Q: What chemical problem does this site pose for a binder?

A: The target, a bacterial DUF4287 domain-containing protein, offers a largely helical surface where hydrophobic side chains lie among charged ones. A binder has to cover the former without leaving the latter cut off from both water and polar partners. Nothing here comes from an assay: all structures and binding effects are a model's predictions.

Q: The target sequence is: MATKPHGPASYFPSIEAKYGRTIDEWLSAMRDSGITAHKALVEWLKSEHAMGHGHATALAQYHLNPAKWAS

The starting nanobody is: EVQLVESGGGVVQPGGSLRLSCAASGFTIRNYILYWYRQAAGIERELIASIYKDGGSNYVDSVKGRFTISRDNSENTMYLQMNSLRAEDTGLYYCAALSIQRVGGYYEINFYWGQGTLVTVSS

Predicted complex (target, then binder):
């Protein structure tokens, strides 16, 4: 049974399993999108990758503010 | 013991340049996303530049075209080249490192801060 970290990282195992990309690959994709606004990035993940809202929010939060969520 | 140690800070005049270094020990930076943050007096610490494992980088608008982040995995060191410095660039500059790695059925997340190096741009 996986250890459950707090915050957005708790979604990371299910994100990798459902969409077939590692979290590093998702972080690079968000970097390459050039999108820096949280809402726009969430909507981009949802529309371009058919991603669920909770998963998209978790990735966007980590990408945009890693210091807040990594500790 | 994991450590990030910044160096290269100092006092410069507006329009000047500085190169900051961030030397890592206790881990190899190859598997990490690396960041520079800065903190001016009375203000929260702000992310200003990031560099990914593949060398791709991002900057906030206030430093684009003036600052360049780079990494040298063989020297286990990250750099920030700061050109065309302005008074508002004054502050403590911190490096940081993030690893997100799959370990069995979960993710292991490591985030490390440096101690900071002071940059003063005196007008």
């Amino acid at each position: 049974m996986a250890t459950k970290p707090h915050g957005p990282a708790s979604y990371f195992p299910s994100i990798e399993a459902k969409y077939g990309r590692t979290i590093d690959e998702w972080l690079s994709a968000m970097r390459d999108s050039g999108i820096t606004a949280h809402k726009a990035l969430v909507e981009w993940l949802k529309s371009e990758h058919a991603m669920g809202h909770g998963h998209a929010t978790a990735l966007a939060q980590y990408h945009l503010n890693p210091a807040k969520w990594a500790s | 013991e994991v450590q990030l140690v910044e160096s290269g800070g100092g006092v410069v005049q507006p329009g000047g340049s500085l190169r900051l270094s961030c030397a890592a020990s206790g881990f190899t930076i190859r598997n990490y996303i690396l960041y520079w943050y800065r903190q001016a007096a009375g203000i929260e610490r702000e992310l200003i530049a990031s560099i990914y494992k593949d060398g791709g980088s991002n900057y906030v608008d206030s430093v684009k075209g003036r600052f360049t982040i780079s990494r040298d995995n063989s020297e286990n060191t990250m750099y920030l080249q700061m050109n065309s410095l302005r008074a508002e660039d004054t502050g403590l500059y911190y490096c940081a490192a993030l690893s997100i790695q799959r370990v069995g059925g979960y993710y292991e997340i490591n985030f490390y801060w440096g101690q900071g190096t002071l940059v003063t741009v005196s007008s």

Numbering is sequential along each chain. Mutations are always in the binder, each mutant being made from the best design so far, the reference. Do Y52F, I100L, Y106S and I109K together strengthen or weaken the complex?

A: Y52 lies against target L27 and R31 and hydrogen-bonds to H63. I100 touches target I23 and Y62, Y106 grazes target P13, and I109 meets target F12, Y62 and A70. The mutations are predicted to weaken it, and no reliable pose emerges. Lysine may sit poorly among hydrophobic neighbours, but its effect isn't isolated.

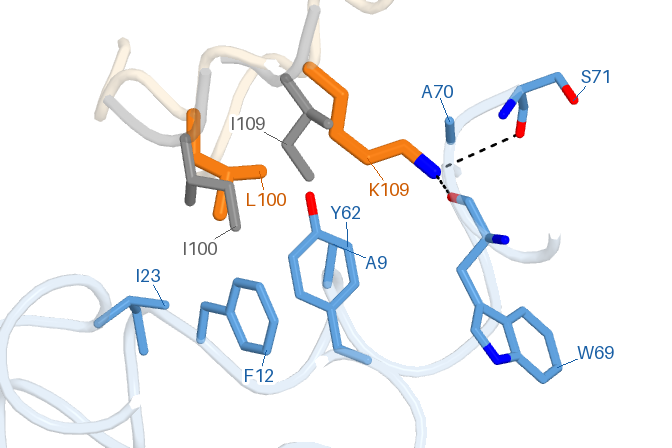
Binder I109K and I100L near target F12, I23, Y62 and A70, with old side chains gray, new ones orange and target residues blue. In every panel, a dashed line is a polar contact in that particular model; the text goes by what most predictions agree on, which may be fewer bonds.

Q: Is I109P harmful or helpful?

A: It replaces the isoleucine against target F12, Y62 and A70, and is predicted to be harmful. The pose is uncertain, so contacts can't explain why.

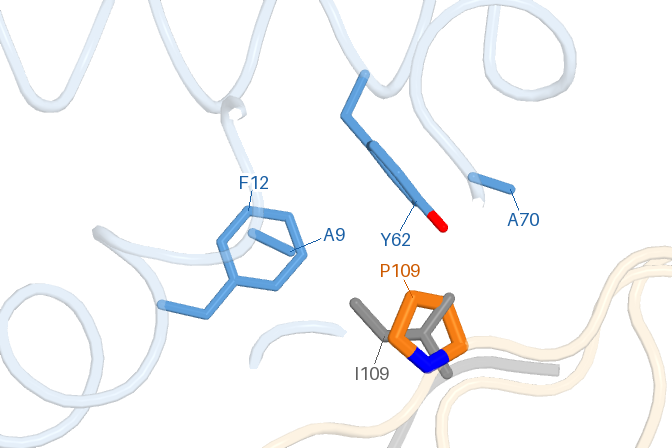
Binder I109P beside target F12, Y62 and A70.

Q: Is Y107K expected to enhance or reduce affinity?

A: Y107, in CDR3, nestles among target F12, P13, E16 and I23 and hydrogen-bonds to E16. A large reduction is expected, with no dependable pose. Lysine could pair with the glutamate, but probably can't replace the ring's broad packing.

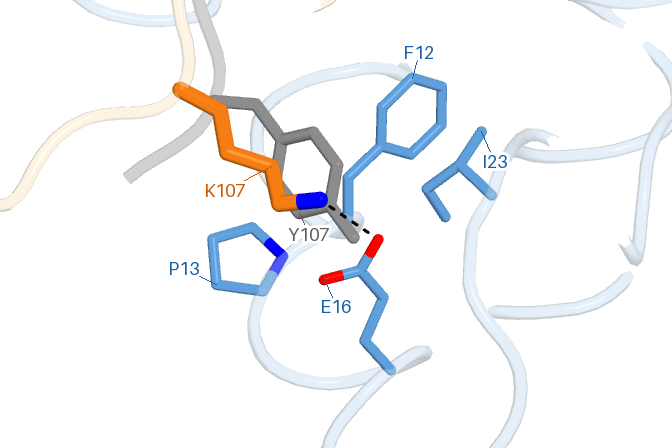
Binder Y107K among target F12, P13, E16 and I23.

Q: Do N58Y and Y106Q strengthen or weaken the complex?

A: N58 only brushes target R31, and Y106 target P13. The pair is predicted to do neither, so the reference stays. The new tyrosine reaches target R31, T36 and H63, while the glutamine finds no lasting partner. Binder Y37 and D61 gain hydrogen bonds, but binder I109 and F111 lose some packing, perhaps cancelling the gains.

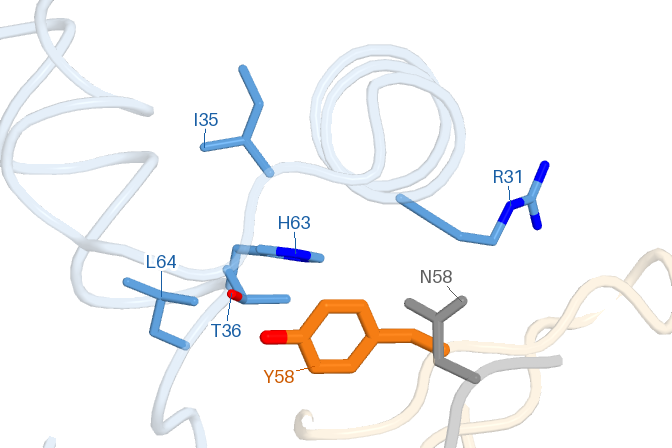
Binder N58Y near target R31, T36 and H63.

Q: Are S57T and Y106S harmful or helpful?

A: S57 has no stable contact, and Y106 skims target P13. They are helpful in the prediction, and this mutant becomes the reference. T57 lightly touches target R31, and S106 target P5 and P13. Binder N58 now rests on target R31, while binder Y52 loses its hydrogen bond. These small shifts give no clear explanation.

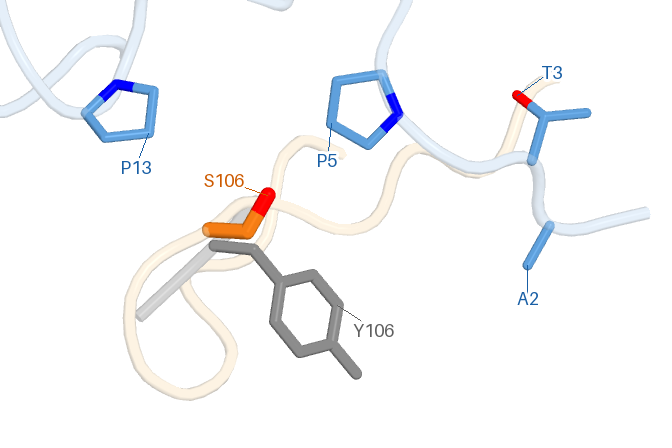
Binder Y106S near target P5 and P13.

Q: Should Y52L, N58Q, L98Y and F111Y enhance or reduce affinity?

A: Y52 contacts target L27 and R31, N58 target R31, L98 target Y62, and F111 target A67 and A70. Affinity is expected to fall sharply, and the binder can't be placed with confidence. Larger side chains at binder 98 and 111 might crowd the interface, though any of the four could be responsible.

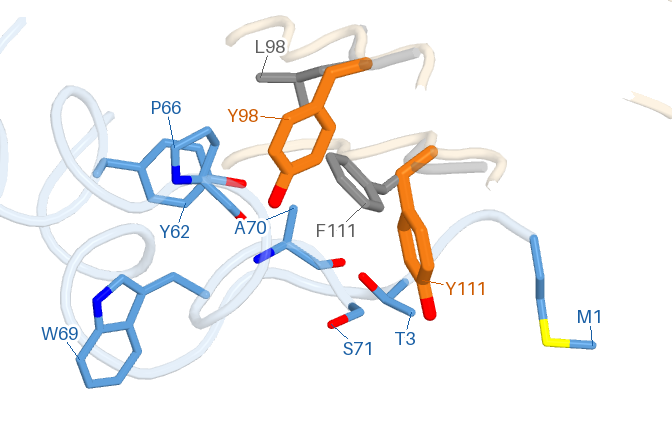
Binder F111Y and L98Y, laid onto the reference pose, near target Y62, P66 and A70.

Q: Do Y52D and E108V strengthen or weaken the complex?

A: Y52 leans on target L27 and R31, and E108 just reaches target T3. The modelled complex weakens. D52 forms a salt bridge with target R31 but leaves L27, and V108 grazes target A2 and T3. In this setting, the charge pair may not repay the lost packing.

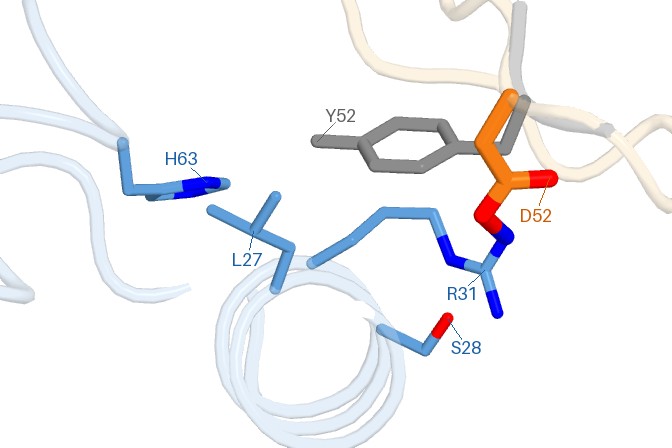
Binder Y52D near target L27, S28 and R31.

Q: Are Y52F, I100L, I109K and N110D harmful or helpful?

A: Y52 touches target L27 and R31, and I100 target F12, I23 and Y62. I109 meets target Y62 and A70 and shares a backbone hydrogen bond with T3, while N110 hydrogen-bonds to target A2. The set is predicted to be harmful, with no trustworthy pose. Lysine at binder 109 is again only a suspect.

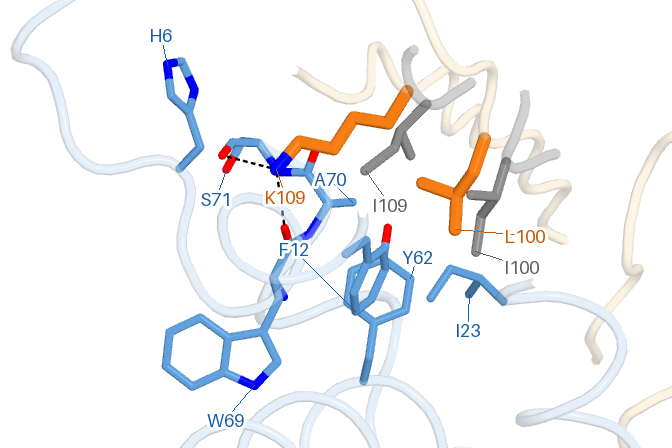
Binder I109K and I100L near target F12, I23, Y62 and A70.

Q: Is S99R expected to be affinity-enhancing or affinity-reducing?

A: S99, in CDR3, has no regular target partner. The mutation is expected to be enhancing and joins the reference. The arginine has no partner either, so contacts don't explain the gain.

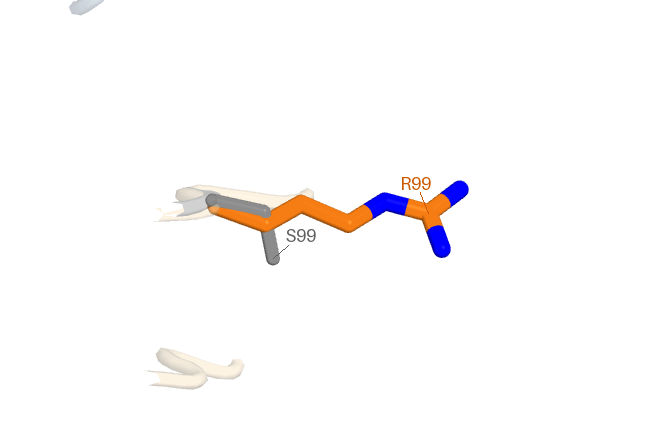
Binder S99R, with no target residue close enough to draw.

Q: Does F111L strengthen or weaken the complex?

A: F111 covers target A67 and A70. The mutation weakens the predicted complex greatly. Leucine keeps only A70, and binder I100 loses target I23. Alanines offer a shallow surface, which a broad ring probably spans better.

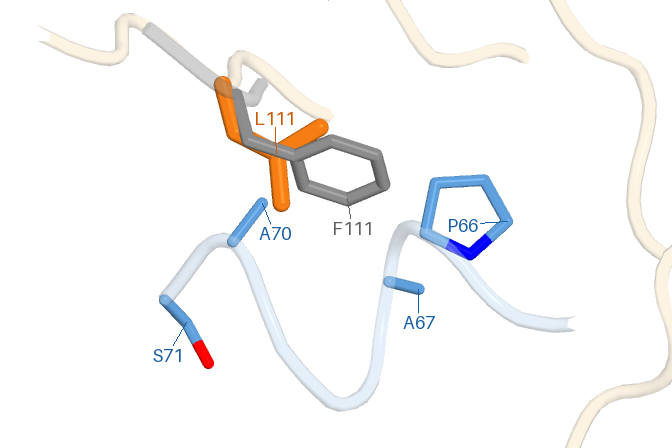
Binder F111L beside target P66, A67 and A70.

Q: Are Y52D and I109P harmful or helpful?

A: Y52 rests on target L27 and R31. I109 touches target Y62 and A70, and its backbone hydrogen-bonds to target T3. The pair is computed to be very harmful, leaving the pose unresolved. Proline lacks a backbone NH and restricts loop shape, which may be costly in this reference, as may losing the tyrosine.

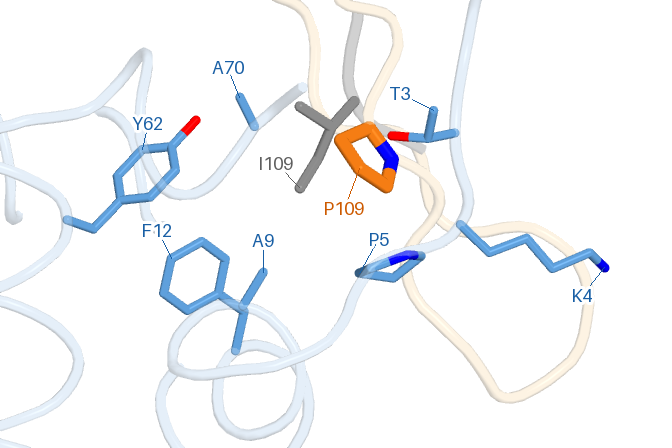
Binder I109P near target T3, Y62 and A70.

Q: Should D54W enhance or reduce affinity?

A: D54, in CDR2, makes a salt bridge with target R31. A steep reduction is expected. The tryptophan settles on nothing here, so the bridge is apparently lost without compensation.

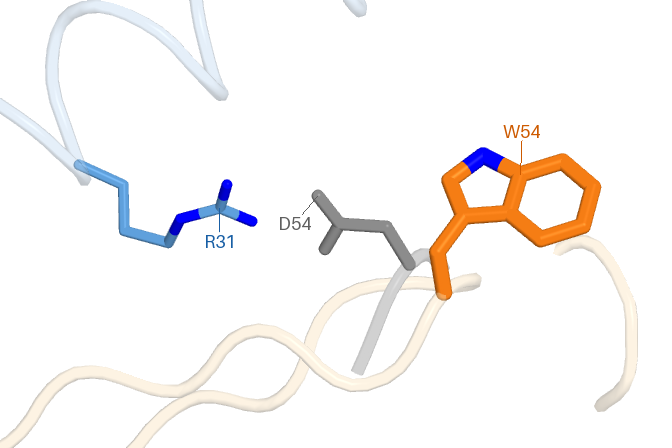
Binder D54W near target R31.

Q: Do Y52D and I100L strengthen or weaken the complex?

A: Y52 contacts target L27 and R31, and I100 target F12, I23 and Y62. The prediction is a much weaker complex. D52 bridges to target R31 but gives up L27, and L100 misses target I23. Thinner hydrophobic packing may be the cause.

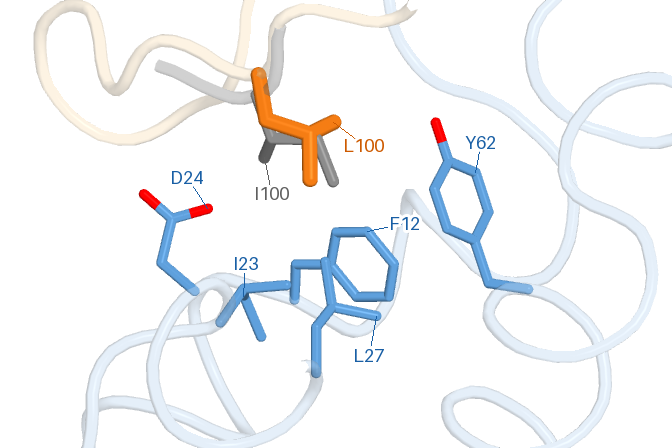
Binder I100L among target F12, I23 and Y62.

Q: Are Y52D, D54W, I100L and N110T harmful or helpful?

A: Y52 and I100 start with those same contacts, D54 pairs with target R31, and N110 touches target A2. The set is predicted to be helpful and becomes the reference. D52 bridges to target R31 and hydrogen-bonds to S28, while W54 lies across target D24, E25 and S28. L100 keeps target F12, I23 and Y62, T110 meets target M1, and binder S50 gains a hydrogen bond to target R31. Plausibly, D52 takes over the salt bridge and frees position 54 for packing, though no single mutation can be credited.

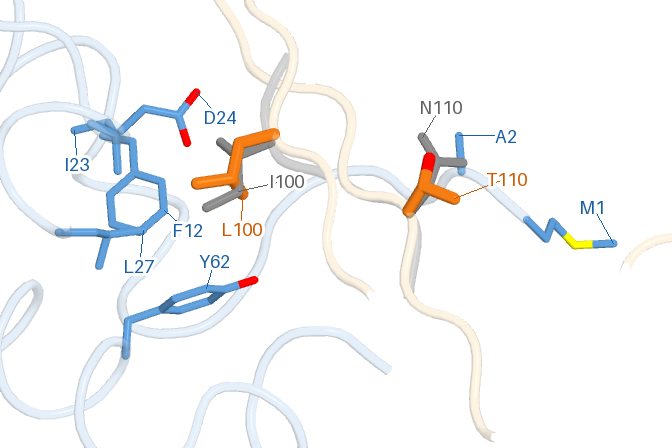
Binder I100L and N110T near target M1, A2, F12, I23 and Y62.

Q: Are D52Y and I109E expected to enhance or reduce affinity?

A: D52 holds target S28 and R31. I109 touches target P5 and A70, with backbone hydrogen bonds to T3. A large reduction is expected, and no convincing pose appears. With neither binder 52 nor 54 acidic, target R31 probably goes unpaired, and glutamate may also suit its nonpolar neighbours poorly.

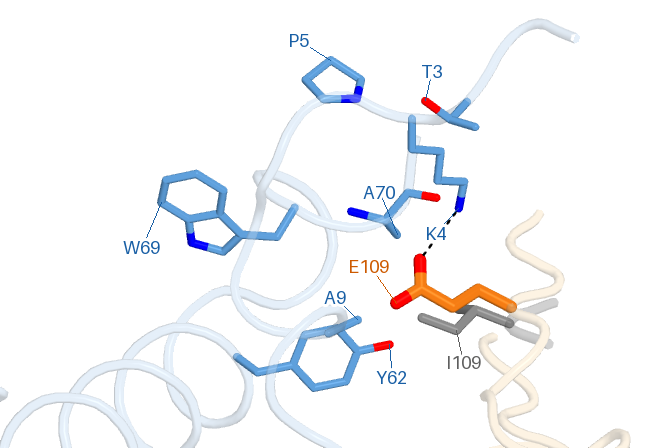
Binder I109E near target T3, P5 and A70.

Q: Do W54H and Y107D strengthen or weaken the complex?

A: W54 covers target D24, E25 and S28, and Y107 sits among target F12, P13, E16 and I23. The modelled complex is far weaker, and its geometry uncertain. Aspartate would remove a ring and put negative charge near target E16, a likely cost, although the smaller histidine may contribute.

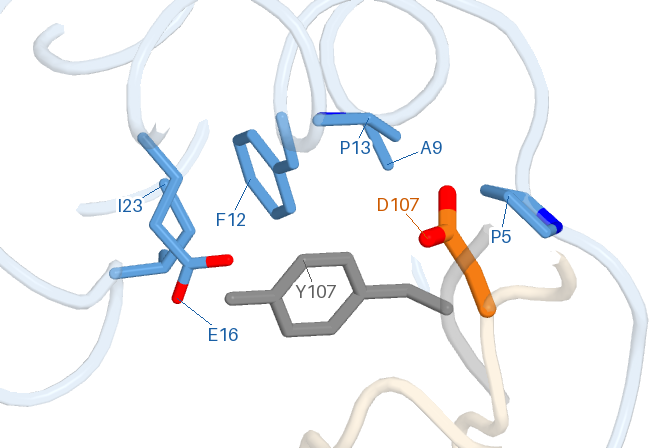
Binder Y107D, laid onto the reference pose, near target F12, P13, E16 and I23.

Q: Are Q101R and I109P harmful or helpful?

A: Q101 makes no lasting contact, while I109 touches target P5 and A70 and hydrogen-bonds to T3 through its backbone. The pair is predicted to be helpful and is kept. R101 has no steady partner, and P109 retains only target A70. Binder Y37, L98 and L100 each lose a contact too, so contacts don't account for the gain. Proline may suit the altered loop, or the arginine may outweigh its cost.

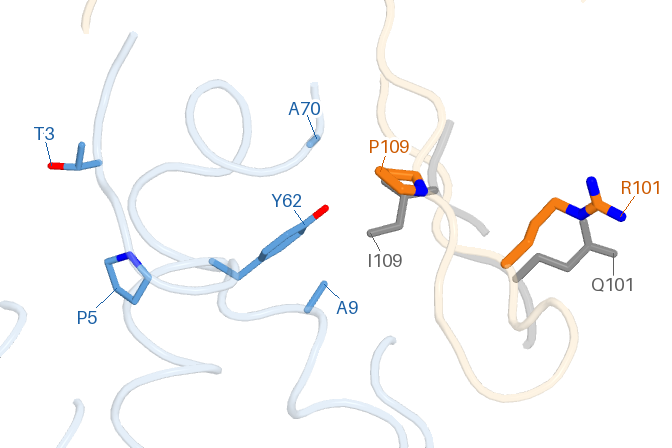
Binder I109P and Q101R with target T3, P5, Y62 and A70.

Q: Which design is best overall?

A: That last mutant, which is predicted to be far better than the start and has a confidently modelled interface. It carries Y52D, D54W, S57T, S99R, I100L, Q101R, Y106S, I109P and N110T.

Its sequence is: EVQLVESGGGVVQPGGSLRLSCAASGFTIRNYILYWYRQAAGIERELIASIDKWGGTNYVDSVKGRFTISRDNSENTMYLQMNSLRAEDTGLYYCAALRLRRVGGSYEPTFYWGQGTLVTVSS

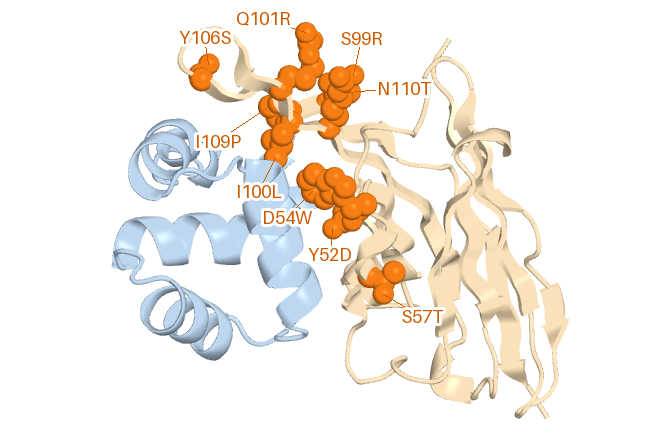
The final complex, target pale blue and binder pale orange, with side chains that differ from the start as orange spheres.

Q: What does this target want from a binder?

A: The predictions favor aromatic rings in CDR3: tyrosine at 107 against target F12, P13, E16 and I23, and phenylalanine at 111 over target P66, A67 and A70. An aliphatic side chain at binder 100 covers target F12 and Y62, while binder Y35, Y37 and W113 add packing around target P66 and A67.

Around that packing, they favor complementary charges: binder K53 with target D24, binder R102 with target E16, and an aspartate at binder 52 or 54 with target R31. Tryptophan at 54 is favored only in designs with aspartate at 52.

They disfavor leaving target R31 without an acidic partner, charge at binder 107, leucine at 111 and probably charge at 109, though that appears only alongside other mutations. Context matters as well: D54W and I109P are each predicted to hurt alone, yet both belong to the best design.